# Nanobody design against a HECT domain-containing protein from Dreissena polymorpha

Target sequence: MIILKAVFSENGSNRQTLEKDVYAIFVKYVREVASGRRGSVSLGHILQFATGTDEEPMLGFSIHPSIEFVEVQANSSFIPTANTCINCMKLPRPSLEVKLPADTELFSLYDYAFMNSFYGLI

Starting nanobody, numbered sequentially like the target rather than by an antibody scheme: QVQLVESGGGLVQAGGSLRLSCTASGRTIDNDNLAWFRQAPGKEREFLATVKASTGKTYYMDSVKGRFTISRDKGKNTVYLQMDSLKPEDTAVYYCTALSLRGPPKFYWGQGTQVTVSS

All structures and all shifts in binding described here were computed, and none was checked by experiment.

## 1. Positions 35 and 105

With methionine in place of the binder's Ala35 and alanine in place of its Pro105, predicted affinity was far lower than for the starting design, the initial reference. Ala35, in CDR1, had rested against the target's helical Tyr112. Pro105, in CDR3, had packed against target Ile79 and shared a backbone hydrogen bond with Ser77. The variant could not be placed reliably on the target. Methionine may have crowded Tyr112, or removing proline may have loosened the loop, but the two effects could not be separated.

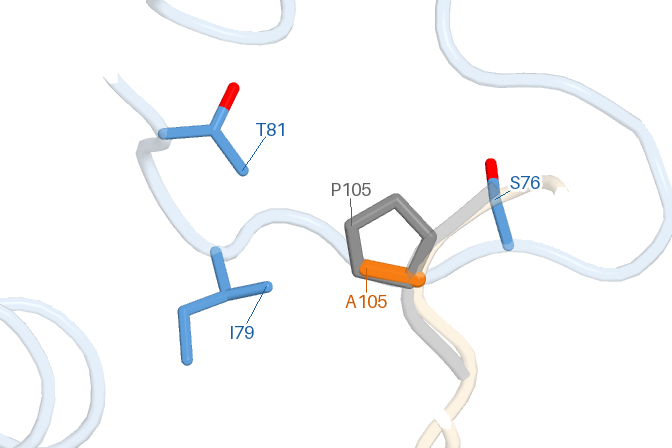
Alanine in place of Pro105, overlaid on the earlier design's pose near target Ser76, Ile79 and Thr81, with the old side chain gray, the new one orange and target residues blue. Here and below, any dashes link polar atoms that lie close in one sampled model; the text goes by what most predictions agree on, which may be fewer bonds.

## 2. Positions 33 and 59

Glutamine in place of Asn33 (CDR1) and tryptophan in place of Tyr59 (CDR2) gave much lower predicted affinity. Asn33 had lain against target Phe118, whereas glutamine hydrogen-bonded to Tyr112 and Asn116. Tyr59 had only grazed target Met115 and Asn116, while tryptophan packed against Ser40 and Met115. Meanwhile, binder Met61 lost its contact with Met115, and binder Lys106 came away from Asn75 and Ser76. The larger side chains may have won their contacts by displacing existing ones.

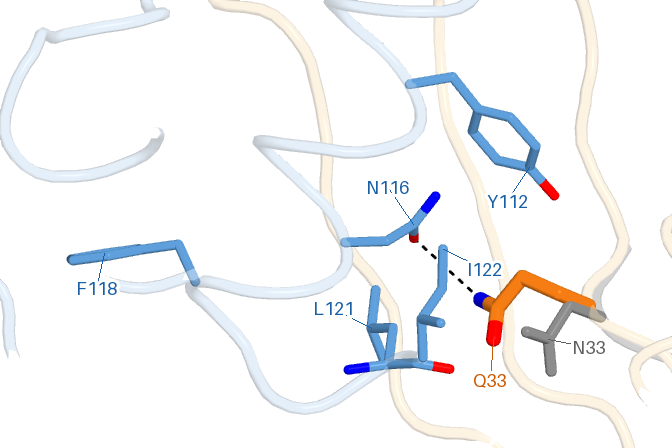
Glutamine in place of Asn33, with target Tyr112, Asn116 and Phe118.

## 3. Positions 50 and 104

This trial put isoleucine in place of Thr50 (CDR2) and aspartate in place of Pro104 (CDR3), and predicted affinity was far lower. Thr50 had sat against target Tyr112 and Asn116, and Pro104 had brushed Gln73 and Ser76. No dependable model of the complex emerged. Isoleucine added bulk and removed a hydroxyl beside polar groups, while aspartate traded a rigid ring for a charge. Either could have been responsible.

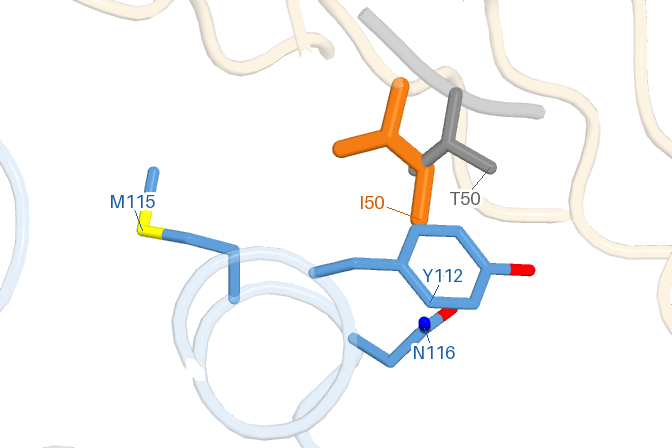
Isoleucine in place of Thr50, with target Tyr112, Met115 and Asn116.

## 4. Positions 101 and 103

Predicted affinity was much lower with arginine in place of Leu101 and valine in place of Gly103. Neither of the original CDR3 residues had touched the target consistently, and the variant's binding position was uncertain, so contacts did not explain the result. An altered loop shape was one possibility, since branched valine allows fewer backbone conformations than glycine.

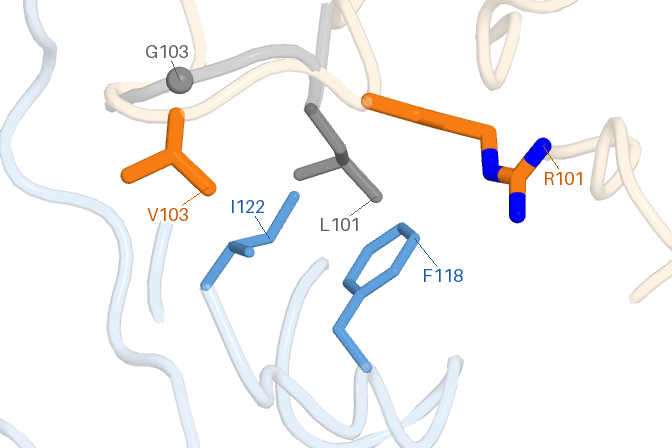
Arginine in place of Leu101 and valine in place of Gly103, overlaid on the earlier design's pose near target Phe118 and Ile122.

## 5. Positions 59 and 103

Glycine in place of Tyr59, together with lysine in place of Gly103, left predicted affinity about the same. Gly59 kept only a faint contact with target Met115. Lys103 reached the target's terminal Ile122, packing against it and hydrogen-bonding to its backbone.

Elsewhere, binder Phe37 gained contact with Leu109, but Pro105 lost its backbone bond to Ser77. Binder Glu44 gave up its salt bridge with Arg38 and came close to the like-charged target Glu105. Gains and losses may have cancelled, and the starting design remained the reference.

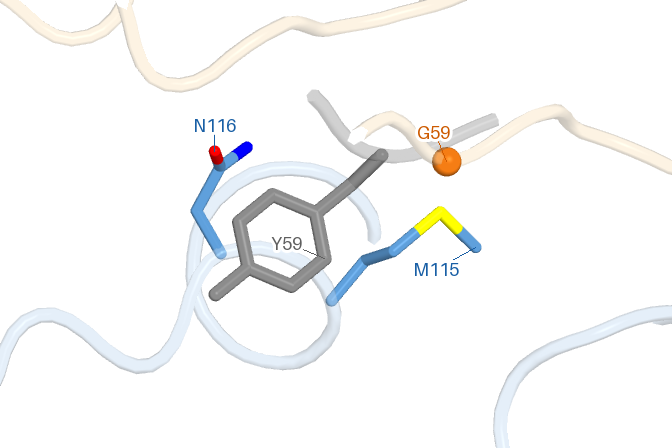
Glycine in place of Tyr59, with target Met115 and Asn116.

## 6. Positions 52 and 106

Leucine in place of both Lys52 (CDR2) and Lys106 (CDR3) resulted in far lower predicted affinity. Lys52 had lightly touched target Asn116, Ser117 and Tyr119, and Lys106 had lain along Asn75 and Ser76. The variant had no trustworthy bound arrangement. These polar surroundings probably offered little to a hydrophobic side chain, though the loss could not be assigned to either change.

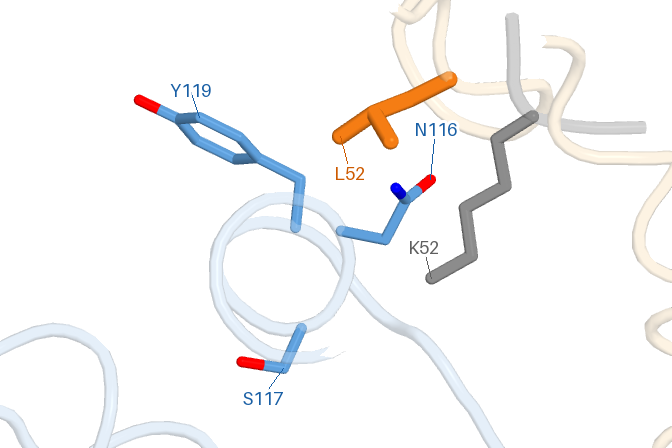
Leucine in place of Lys52, with target Asn116, Ser117 and Tyr119.

## 7. Position 59

With threonine in place of Tyr59, predicted affinity was higher. Where tyrosine had only skimmed target Met115 and Asn116, threonine packed against the first and hydrogen-bonded to the second. Its methyl and hydroxyl groups seemed well matched to these neighbouring nonpolar and polar side chains. Glycine had offered neither group, and tryptophan had packed without making the hydrogen bond. This variant became the reference.

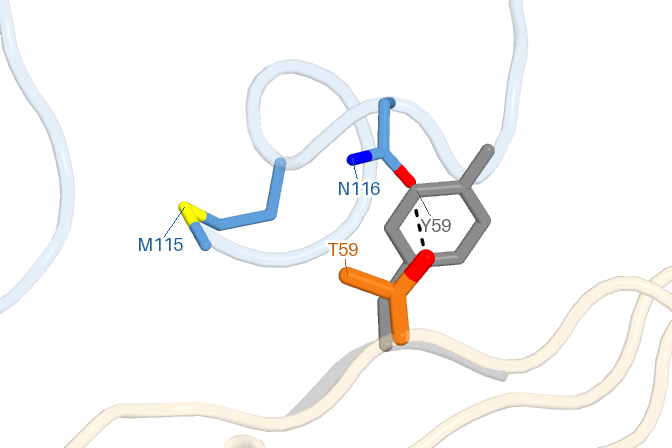
Threonine in place of Tyr59, with target Met115 and Asn116.

## 8. Positions 101 and 105

Arginine in place of Leu101 and leucine in place of Pro105 gave lower predicted affinity. Leu101 had been in marginal contact with target Leu121, and arginine settled against Tyr119. Leu105 kept proline's contact with target Thr81 but lost both Ile79 and the backbone bond to Ser77.

Binder Phe107 also lost its bond to Ser77, and Pro104 and Lys106 left Ser76. This suggested that proline had held CDR3 in register with the target loop, although arginine may have contributed to the loss. The reference stayed as it was.

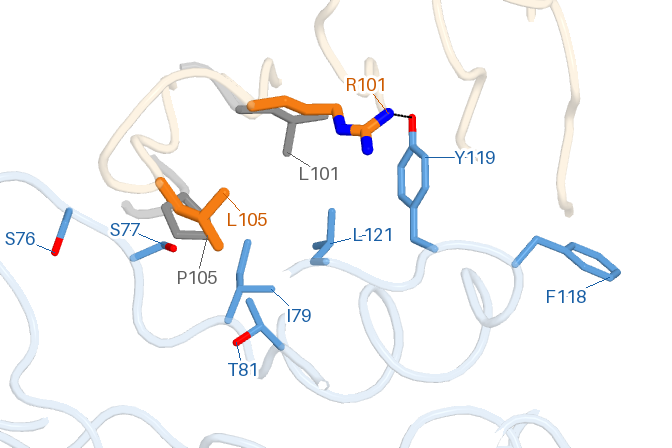
Leucine in place of Pro105 and arginine in place of Leu101, with target Ser77, Ile79, Thr81 and Tyr119.

## 9. Position 54

Predicted affinity was essentially unchanged by lysine in place of Ser54. The CDR2 serine had made no lasting contact, and lysine only just reached target Ile122. The position appeared too peripheral for the added charge to matter, and the change was not kept.

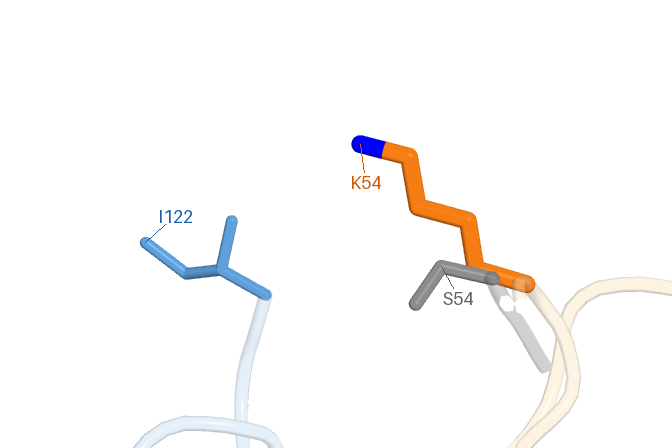
Lysine in place of Ser54, with target Ile122.

## 10. Position 35

Serine in place of Ala35 made little difference to predicted affinity and was not carried forward. Alanine's packing against target Tyr112 faded to a light touch, and the hydroxyl found no partner on the target. Given the earlier methionine variant, small size may have mattered more here than polarity.

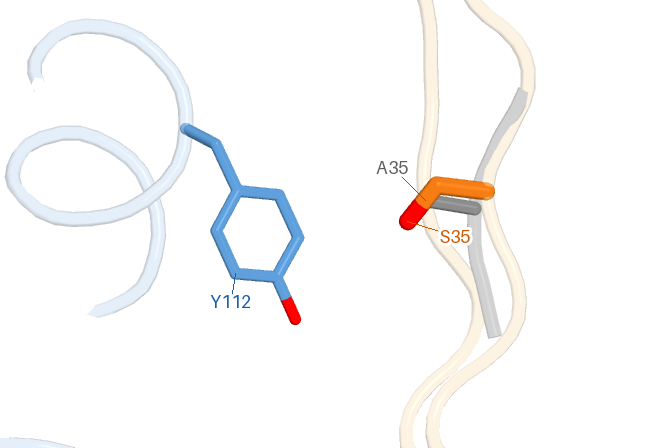
Serine in place of Ala35, with target Tyr112.

## 11. Positions 33 and 107

The variant with aspartate in place of Asn33 and leucine in place of Phe107 had higher predicted affinity. In the reference, Asn33 had only brushed target Tyr112 and Phe118, whereas aspartate hydrogen-bonded to Asn116. In CDR3, Leu107 retained the backbone bond to Ser77 but gave up phenylalanine's packing against Ile79, Leu109 and Tyr112.

Binder Thr50 gained a hydrogen bond to Tyr112 and contact with Asn116, while Pro104 left Ser76. A better polar fit around Tyr112 and Asn116 may have outweighed the lost packing. Both changes entered the reference, with their separate contributions unknown.

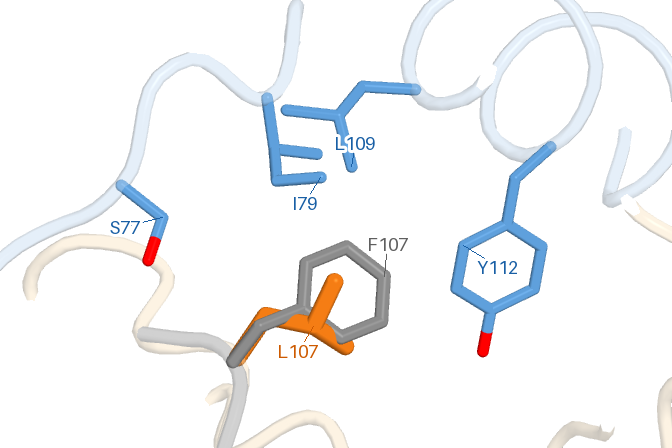
Leucine in place of Phe107, with target Ser77, Ile79, Leu109 and Tyr112.

## 12. Position 101

With asparagine in place of Leu101, predicted affinity held level. Leucine had no persistent contact in this reference, and asparagine merely grazed target Tyr119. A hydrophobic side chain therefore seemed unnecessary here at this stage. Leucine was retained.

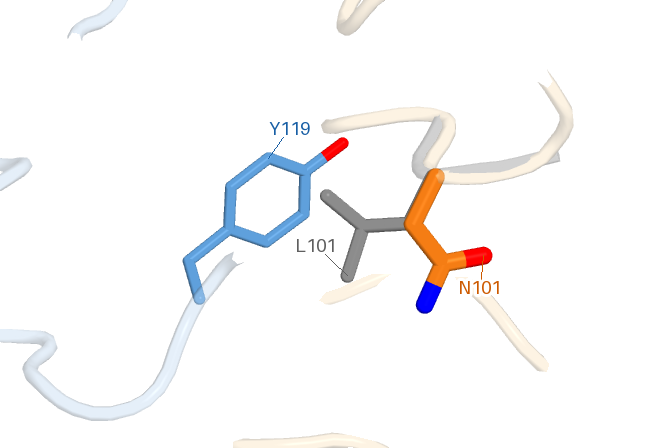
Asparagine in place of Leu101, with target Tyr119.

## 13. Positions 33 and 107

Tyrosine in place of Asp33 and isoleucine in place of Leu107 produced similar predicted affinity. Tyr33 exchanged the hydrogen bond to target Asn116 for packing against Phe118. Ile107 preserved the bond to Ser77 and added contact with Tyr112.

Binder Leu99 and Leu101 picked up Ile79 and Phe118 respectively, but Thr50 lost its bond to Tyr112 and Pro105 left Thr81. Extra hydrophobic contact apparently balanced the lost hydrogen bonds, and neither change was adopted.

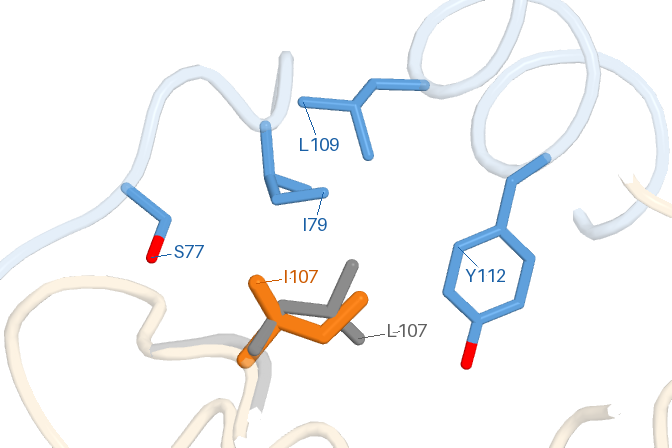
Isoleucine in place of Leu107, with target Ser77, Ile79, Leu109 and Tyr112.

## 14. Positions 50 and 52

Predicted affinity was higher with serine in place of both Thr50 and Lys52. Ser50 still packed against target Tyr112, but its hydrogen bond now went to Asn116 instead of the tyrosine. Lys52 had bonded to Asn116, whereas Ser52 made no regular contact.

Binder Asp33 also lost its bond to Asn116, and Pro105 left Thr81, while Leu99 gained Ile79 and Leu101 gained Phe118. Smaller CDR2 side chains may have let the binder settle more closely, though those same leucine contacts had brought no net gain in trial 13. The pair was carried into the new reference.

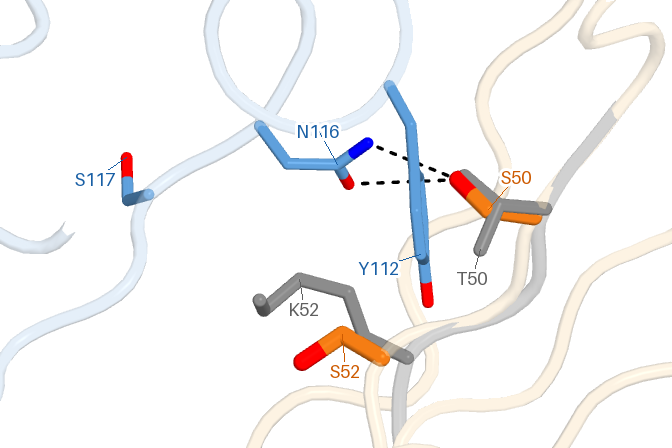
Serine in place of Thr50 and Lys52, with target Tyr112, Asn116 and Ser117.

## 15. Positions 105 and 106

Phenylalanine in place of Pro105 and tyrosine in place of Lys106 led to much lower predicted affinity. Proline had supplied its backbone bond to target Ser77 and packed against Ile79, while lysine had lightly touched Asn75, Ser76 and Ser77. The variant could not be positioned with confidence. Two aromatic rings may have been too bulky for this loop, and the result fitted the earlier losses that accompanied replacing Pro105. The reference was unchanged.

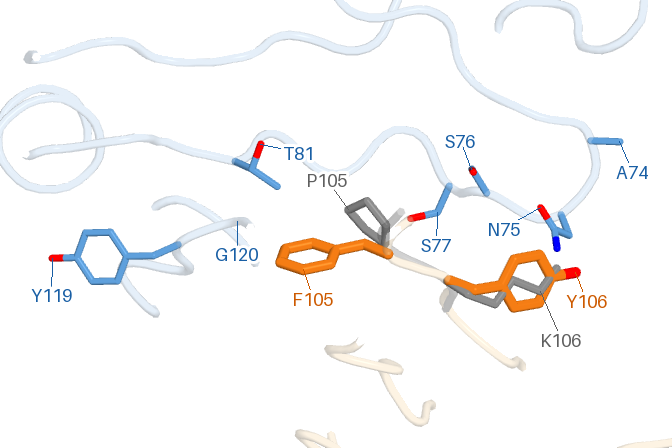
Phenylalanine in place of Pro105 and tyrosine in place of Lys106, with target Asn75, Ser76, Ser77 and Thr81.

## 16. Position 103

With tryptophan in place of Gly103, predicted affinity was far lower. Glycine had made no sustained contact. Tryptophan reached target Val70 and binder Leu101 gained Leu121, but both Leu99 and Pro105 came off Ile79. The large ring probably pulled CDR3 out of position. Since flexible lysine had been tolerated in trial 5, rigid bulk seemed a likelier problem than the loss of glycine itself. The change was dropped.

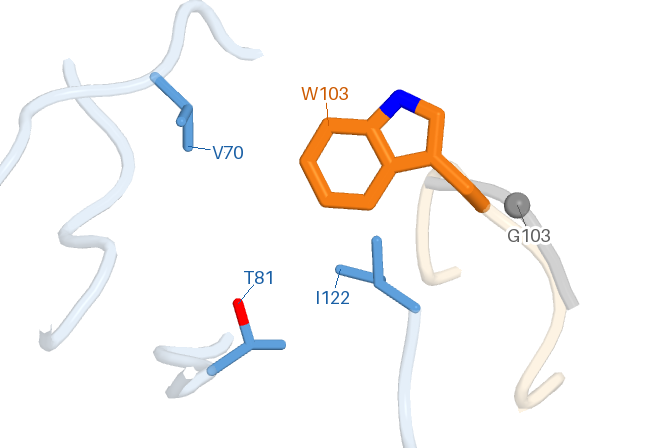
Tryptophan in place of Gly103, with target Val70, Thr81 and Ile122.

## The final design

The best design was the reference from trial 14, with far higher predicted affinity than the start and a confidently modelled interface. It carried aspartate in place of Asn33, serine in place of Thr50 and Lys52, threonine in place of Tyr59, and leucine in place of Phe107.

Final sequence: QVQLVESGGGLVQAGGSLRLSCTASGRTIDNDDLAWFRQAPGKEREFLASVSASTGKTTYMDSVKGRFTISRDKGKNTVYLQMDSLKPEDTAVYYCTALSLRGPPKLYWGQGTQVTVSS

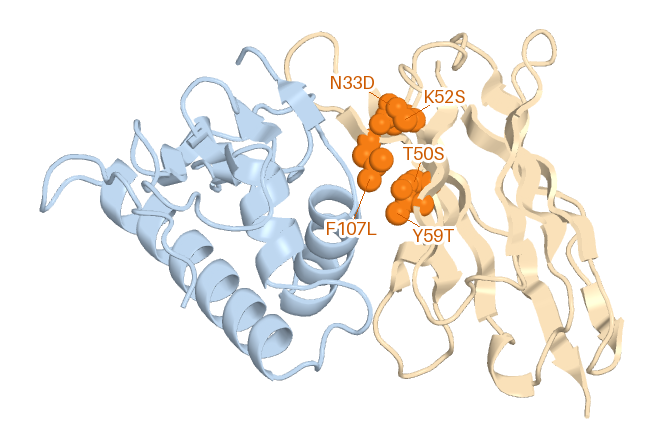
The whole final complex, with the target pale blue, the binder pale orange and side chains that differ from the start as orange spheres.

## What the target wants from a binder

The predictions favored a close, largely hydrophobic cover over the target helix bearing Tyr112 and Met115. Binder Ala35, Phe37, Phe47, Ser50 and Leu99 surrounded Tyr112, while Phe47, Thr59 and Met61 covered Met115. Polar framework residues flanked this patch, with Glu44 paired to target Arg38, Arg45 bonded to Ser108 and Asp62 bonded to Ser40. Of these contact positions, only 35, 50 and 59 were varied.

Near target Asn116, the predictions favored small hydroxyl-bearing residues at binder positions 50, 52 and 59. Only threonine at 59 was tested alone, and it kept its Met115 packing in the final model but not its hydrogen bond. Position 35 accepted alanine or serine, position 33 accepted aspartate or tyrosine in the pairs tried, and position 54 tolerated lysine.

In CDR3, the favored arrangement had Pro105 and a branched aliphatic residue at 107 bonding through their backbones to target Ser77, with Leu99 spanning Ile79, Tyr112 and Phe118. The predictions argued against tryptophan at 103 and, from paired changes only, against replacing Pro105 or Lys106, arginine at 101, or added bulk at 35, 50 and 59. Large side chains that reached new target residues while disturbing established contacts were not favored.